# Fitting a nanobody to a helix and strands of Rpo5

A surface that mixes hydrocarbon with charge sets a binder two tasks: it must cover nonpolar side chains while leaving charged groups with either water or a partner. This site on DNA-directed RNA polymerase subunit Rpo5 poses that problem, with leucines and isoleucine lying among glutamates and lysines on a helix and neighboring strands.

Target sequence: MKFKLQDHMLVPKHEVLSKEEAEELLKILGIGKEQLPKIKADDPIAKEIGAKPGDIVKITRKSLTAGESVFYRLVV

Starting nanobody sequence: EVQLVESGGGVVQPGGSLRLSCAASGFTLSNYIMAWYRQAAGIERELIASIILGGSTNYVDSVKGRFTISRDNSENTMYLQMNSLRAEDTGLYYCARPEFSDGSLAYWGQGTLVTVSS

A model of the two together, with the target as the first chain:
Amino acid sequence: MKFKLQDHMLVPKHEVLSKEEAEELLKILGIGKEQLPKIKADDPIAKEIGAKPGDIVKITRKSLTAGESVFYRLVV
Amino acid sequence: EVQLVESGGGVVQPGGSLRLSCAASGFTLSNYIMAWYRQAAGIERELIASIILGGSTNYVDSVKGRFTISRDNSENTMYLQMNSLRAEDTGLYYCARPEFSDGSLAYWGQGTLVTVSS
Repeated sequence: MKFKLQDHMLVPKHEVLSKEEAEELLKILGIGKEQLPKIKADDPIAKEIGAKPGDIVKITRKSLTAGESVFYRLVV
Repeated sequence: EVQLVESGGGVVQPGGSLRLSCAASGFTLSNYIMAWYRQAAGIERELIASIILGGSTNYVDSVKGRFTISRDNSENTMYLQMNSLRAEDTGLYYCARPEFSDGSLAYWGQGTLVTVSS
């Protein structure tokens, strides 16, 4: 069985937003794309999910104490 | 299980005010981006206001200065204060927890109807 980085319990889930979802997110946040924190396209997890420069990635971290946390980053 | 229940809709005259509530259960509201959407007859559901993790708020231009989104974390409830209501504000109002992920839907309430008419 091949191990994926995202299958590891300690690695946050990473998902690429569709164009429509990214546009809606930016409206919700009230910011431009360039104001997001960044993740590099050569990051191993970005490669695994097929994220390309210009994509927005949703990151979901689960913790026993804080519950679920969601972050968004621009791929560069 | 995630649930969102809107209340506070009703019939109001132009220039009037209403306060909508969105009671959340199954999650801690302050840990998520939350939003209000509205849907007029024959139109797609549209974003009108949002509140993000740090408490910053955003509004579409058509409601800026008239509507205020807020939340009460002790009640796990989000609010929309609507002032200076106009006929074009008539519609079904939804609270939402946006889900921007592959294969997942946003969590929506069932909506509360706001009618602005003389």

The structures here are computed, so every effect on binding is a prediction and not a measurement. Each variant is built from the running best, initially the starting nanobody, and compared with it. Mutations are always in the binder, whose recognition loops are CDR1, CDR2 and CDR3.

## Pro98Gly

With Pro98Gly, predicted affinity decreases sharply. The CDR3 proline rests against target Ile28 on the helix, whereas the glycine variant has no reliable placement. Glycine removes a nonpolar ring and frees the backbone, and either change could be costly.

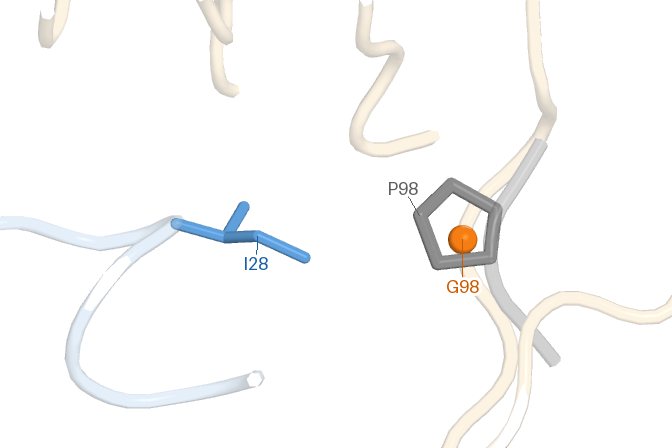
Pro98Gly near target Ile28, overlaid on the earlier pose, with the old side chain gray, the new one orange and target residues blue. These views use one predicted model apiece and draw its polar contacts as dashes; the text follows the consensus of the predictions, so the two can differ.

## Asn31Ser/Phe100Leu

The Asn31Ser/Phe100Leu variant is far less likely to bind, by the model. Beforehand, Asn31 in CDR1 only grazes target Ala66 and Glu68, while Phe100 in CDR3 nestles among target Leu17, Glu21, Glu24, Leu25, Ile28 and Tyr72. Afterward, no dependable complex emerges. Leucine may fill that space poorly, but the two effects cannot be separated.

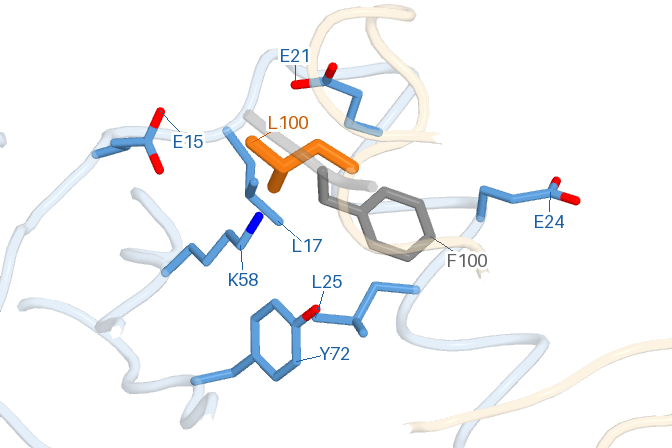
Phe100Leu overlaid on the earlier pose, near target Leu17, Glu21, Glu24, Leu25 and Tyr72.

## Tyr32Lys/Phe100Tyr

Tyr32Lys/Phe100Tyr greatly decreases predicted affinity. Tyr32 in CDR1 hydrogen-bonds to target Glu68, and although lysine could in principle pair with that acid, the variant cannot be placed with confidence. The added hydroxyl at position 100 may also be awkward to bury beside leucines. Either mutation could be responsible.

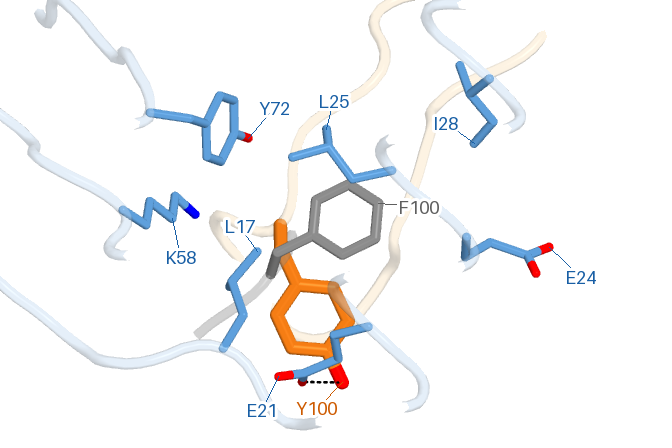
Phe100Tyr with target residues including Leu17, Leu25, Ile28 and Tyr72.

## Pro98Ile/Glu99Gln

Predicted affinity increases with Pro98Ile/Glu99Gln, which becomes the running best. Isoleucine keeps the contact with target Ile28, while position 99 trades a salt bridge to target Lys58 for a backbone hydrogen bond.

Elsewhere, binder Asn31 gains a hydrogen bond to the backbone of target Ala66, and the backbone of binder Phe100 gains one to Lys58. Binder Tyr37 loses its packing against target Glu24, and binder Asn58 its bond to the backbone of target Leu29. The loops may settle more comfortably overall, though neither mutation can take sole credit.

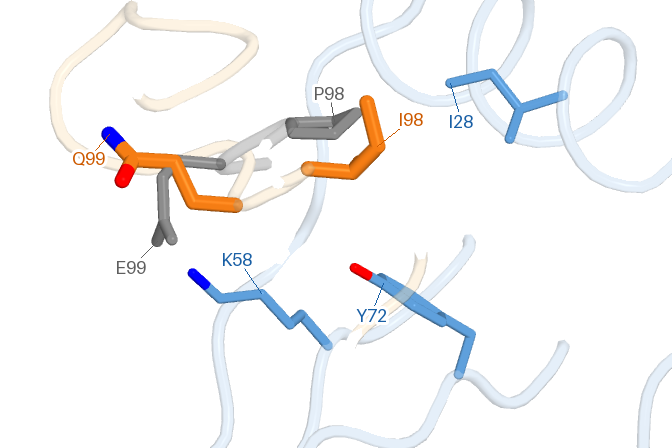
Pro98Ile/Glu99Gln beside target Ile28, Lys58 and Tyr72.

## Ser50Gly/Ile52Ala

By the model, Ser50Gly/Ile52Ala makes binding much less likely. Ser50 in CDR2 lies against target Ile28 and hydrogen-bonds to its backbone, whereas glycine only brushes it. Position 52 stays in faint contact with target Leu29, now also Gly30, and the nanobody adopts a different pose. Losing the serine hydroxyl is a plausible cause, though it is not tested alone.

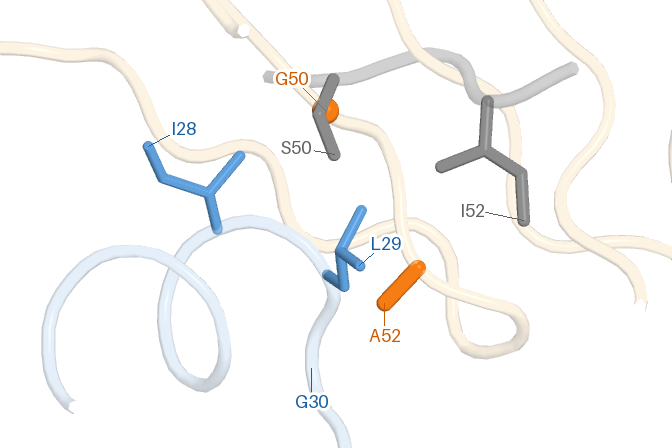
Ser50Gly/Ile52Ala beside target Ile28, Leu29 and Gly30.

## Ser50Ile/Phe100Met

A large decrease in predicted affinity follows Ser50Ile/Phe100Met, and no trustworthy pose remains. Isoleucine cannot supply serine's side-chain hydrogen bond to target Ile28. Methionine is nonpolar but flexible, and may be a poor substitute for the flat ring against target Leu25 and Tyr72.

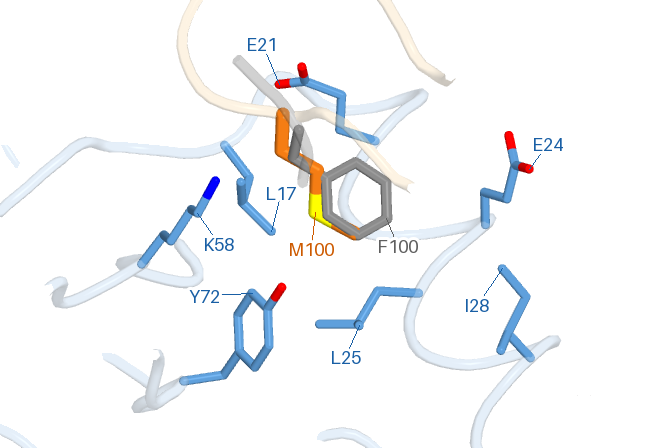
Phe100Met with target residues including Leu17, Leu25 and Tyr72.

## Tyr32Arg/Ile52Glu

Tyr32Arg/Ile52Glu leaves the nanobody far less likely to bind, by the model. One new charge replaces a ring that lies against and hydrogen-bonds to target Glu68, and the other replaces a side chain skimming nonpolar target Leu29. Either could be mismatched, but the new arrangement is too uncertain to tell.

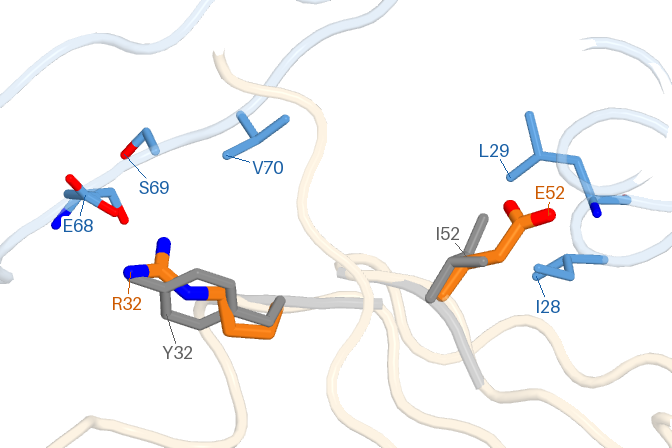
Tyr32Arg/Ile52Glu overlaid on the earlier pose, near target Leu29, Glu68 and Val70.

## Ile98Val/Phe100Leu

With Ile98Val/Phe100Leu, predicted affinity decreases. The pose shifts: position 98 moves from target Ile28 to Leu29, and position 100 leaves its pocket for target Ile31. Both side chains remain hydrophobic, which suggests that size and shape help hold the loop in place.

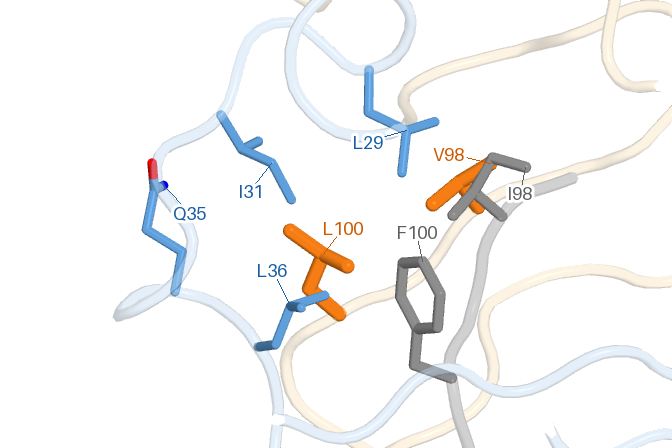
Ile98Val/Phe100Leu near target Leu29, Ile31, Gln35 and Leu36, with the old binder overlaid on the new pose.

## Phe100Ser

Phe100Ser alone decreases predicted affinity steeply. A small polar side chain replaces the ring that meets target Leu17, Glu21, Glu24, Leu25 and Tyr72, and the model finds no convincing complex. This single mutation supports reading Phe100 as an anchor. Even glutamates can line such a pocket, since their side chains begin with hydrocarbon.

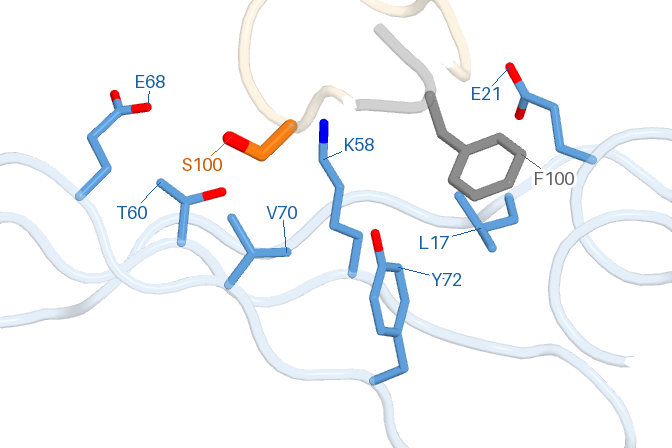
Phe100Ser overlaid on the earlier pose, near target Leu17, Glu21, Lys58 and Tyr72.

## Tyr32Lys

On its own, Tyr32Lys makes the nanobody much less likely to bind in the model. Tyrosine offers target Glu68 both a hydrogen bond and a broad surface, while the lysine variant has no settled pose. An opposite charge apparently cannot replace that fit. This mutation could also explain the Tyr32Lys/Phe100Tyr result, leaving tyrosine at position 100 unresolved.

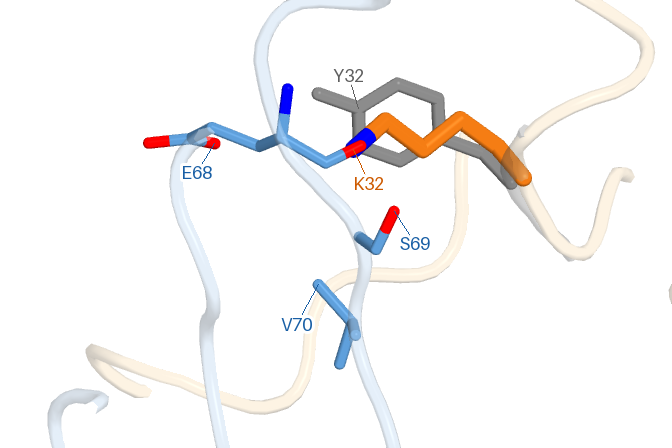
Tyr32Lys overlaid on the earlier pose, near target Glu68, Ser69 and Val70.

## Asn58Asp/Ser101Tyr

Predicted affinity decreases greatly for Asn58Asp/Ser101Tyr. In the running best, Asn58 in CDR2 hydrogen-bonds to the backbone of target Lys27, and Ser101 in CDR3 lightly meets target Glu21 and Lys58. The variant's placement is unreliable. Aspartate lacks the amide's hydrogen-bond donor and tyrosine may crowd its neighbors, so both are suspects.

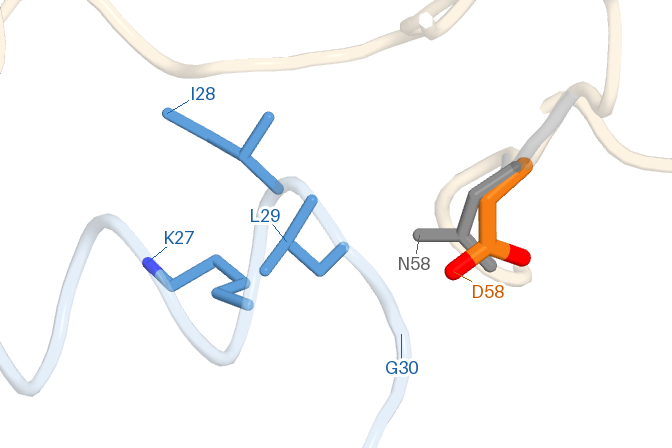
Asn58Asp overlaid on the earlier pose, near target Lys27, Ile28, Leu29 and Gly30.

## Leu105Asn

The Leu105Asn variant is more likely to bind, by the model, and takes over as the running best. This CDR3 leucine grazes target Glu24 and Ile28, and asparagine grazes only Glu24. Binder Tyr37 and Gln99 lose their hydrogen bonds to target Glu24 and Lys58, respectively, and binder Leu47 stops resting against target Lys27. These contacts do not explain the gain.

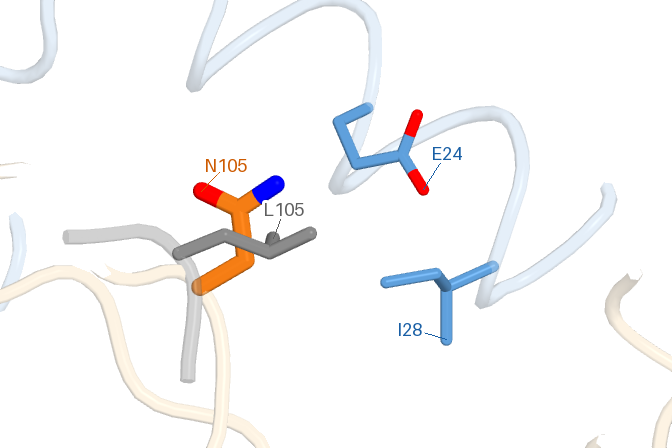
Leu105Asn beside target Glu24 and Ile28.

## Thr28Ile

Thr28Ile leaves predicted affinity essentially unchanged and is not carried forward. The binder's threonine in CDR1 just reaches target Ala66, and its replacement brushes Ala66 and Gly67. The position seems too peripheral for this exchange to matter.

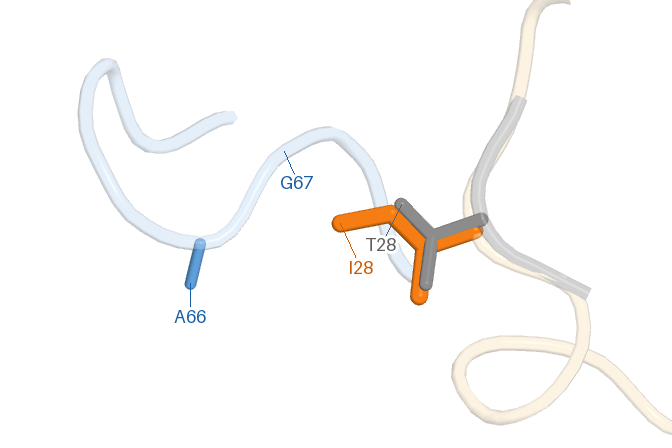
Binder Thr28Ile beside target Ala66 and Gly67.

## Ile52Thr/Gln99Asp

Ile52Thr/Gln99Asp increases predicted affinity, and both mutations enter the running best. Position 52 remains in light contact with target Leu29. Binder Gln99 only skims target Tyr72, whereas aspartate forms a salt bridge with target Lys58. That charge pair is an appealing explanation, although threonine may contribute.

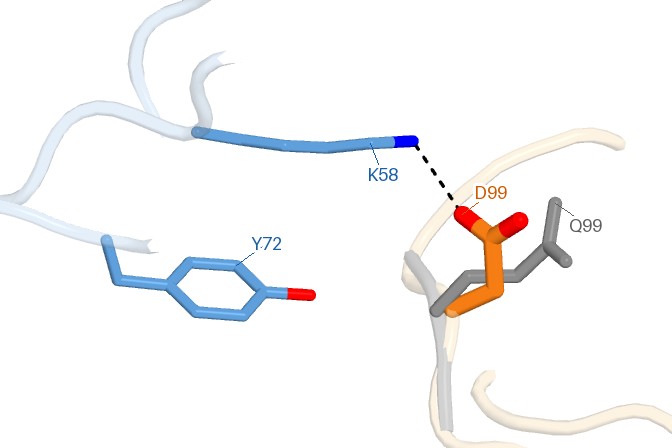
Gln99Asp beside target Lys58 and Tyr72.

## Asn31Leu/Asp99Asn

The model rates Asn31Leu/Asp99Asn far less likely to bind. In the running best, binder Asn31 hydrogen-bonds to the backbone of target Ala66 and Glu68, lies against Ser69 and pairs backbone to backbone with Val70. Leucine lacks its amide, and asparagine at position 99 lacks the charge that attracts target Lys58. The pose shifts and neither new residue keeps a stable contact, so both losses may matter.

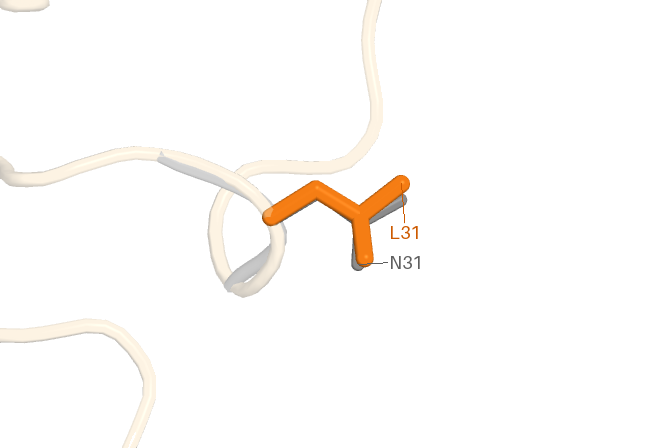
Asn31Leu, with the old binder overlaid on the new pose and no target residue near enough to draw.

## Tyr32His/Thr52Lys

For Tyr32His/Thr52Lys, predicted affinity decreases. Binder Tyr32 lies against target Glu68 and Val70; histidine keeps the Val70 contact and hydrogen-bonds to the Glu68 backbone. Lysine presses more closely against target Leu29 than threonine does. A smaller ring or a charge beside leucine could be costly, but the contacts do not settle the cause.

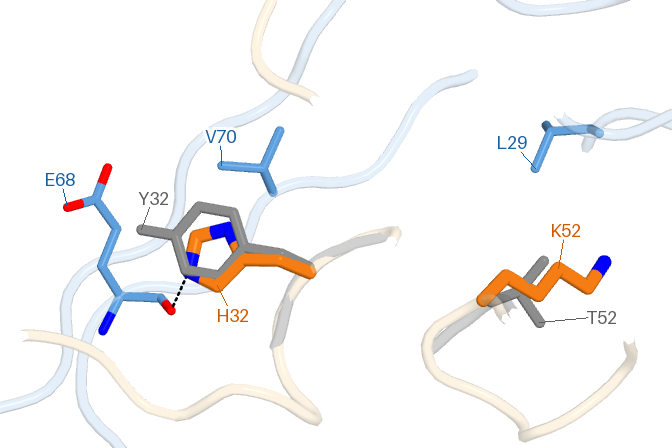
Tyr32His/Thr52Lys beside target Leu29, Glu68 and Val70.

## The overall best design

The best design carries Ile52Thr/Pro98Ile/Glu99Asp/Leu105Asn relative to the start. It is far more likely to bind, by the model, and its interface is predicted with confidence.

Final sequence: EVQLVESGGGVVQPGGSLRLSCAASGFTLSNYIMAWYRQAAGIERELIASITLGGSTNYVDSVKGRFTISRDNSENTMYLQMNSLRAEDTGLYYCARIDFSDGSNAYWGQGTLVTVSS

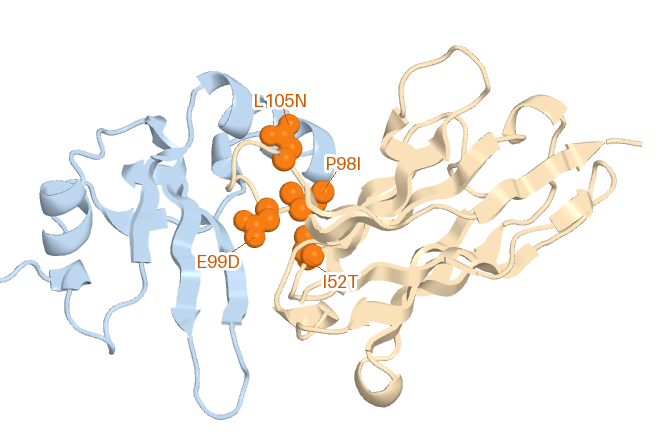
The whole final complex, with the target pale blue, the binder pale orange and side chains that differ from the start as orange spheres.

## What this target wants from a binder

In CDR3, the predictions favor phenylalanine at position 100, seated between the target's helix and its strand residues Leu17 and Tyr72. Alongside it, the favored combination has nonpolar Ile98 against target Ile28, acidic Asp99 paired with target Lys58, and asparagine at the peripheral position 105.

In CDR1, they favor an amide at position 31 to bond with the target backbone, and tyrosine at 32 against target Glu68 and Val70. In CDR2, the small polar Ser50 and Asn58 hydrogen-bond to the backbone of target Ile28. Binder Ile33 and Leu47 add nonpolar cover over the helix, though neither is varied.

The predictions argue against a small polar residue at position 100 or lysine at 32. With less certainty, because the evidence comes from paired mutations, they also disfavor nonaromatic replacements at 100 and removing hydrogen-bond donors at 31, 50 or 58. Glycine at 98 is disfavored on its own. Across this site, the modeled preference is for side chains that fit in shape as well as in charge.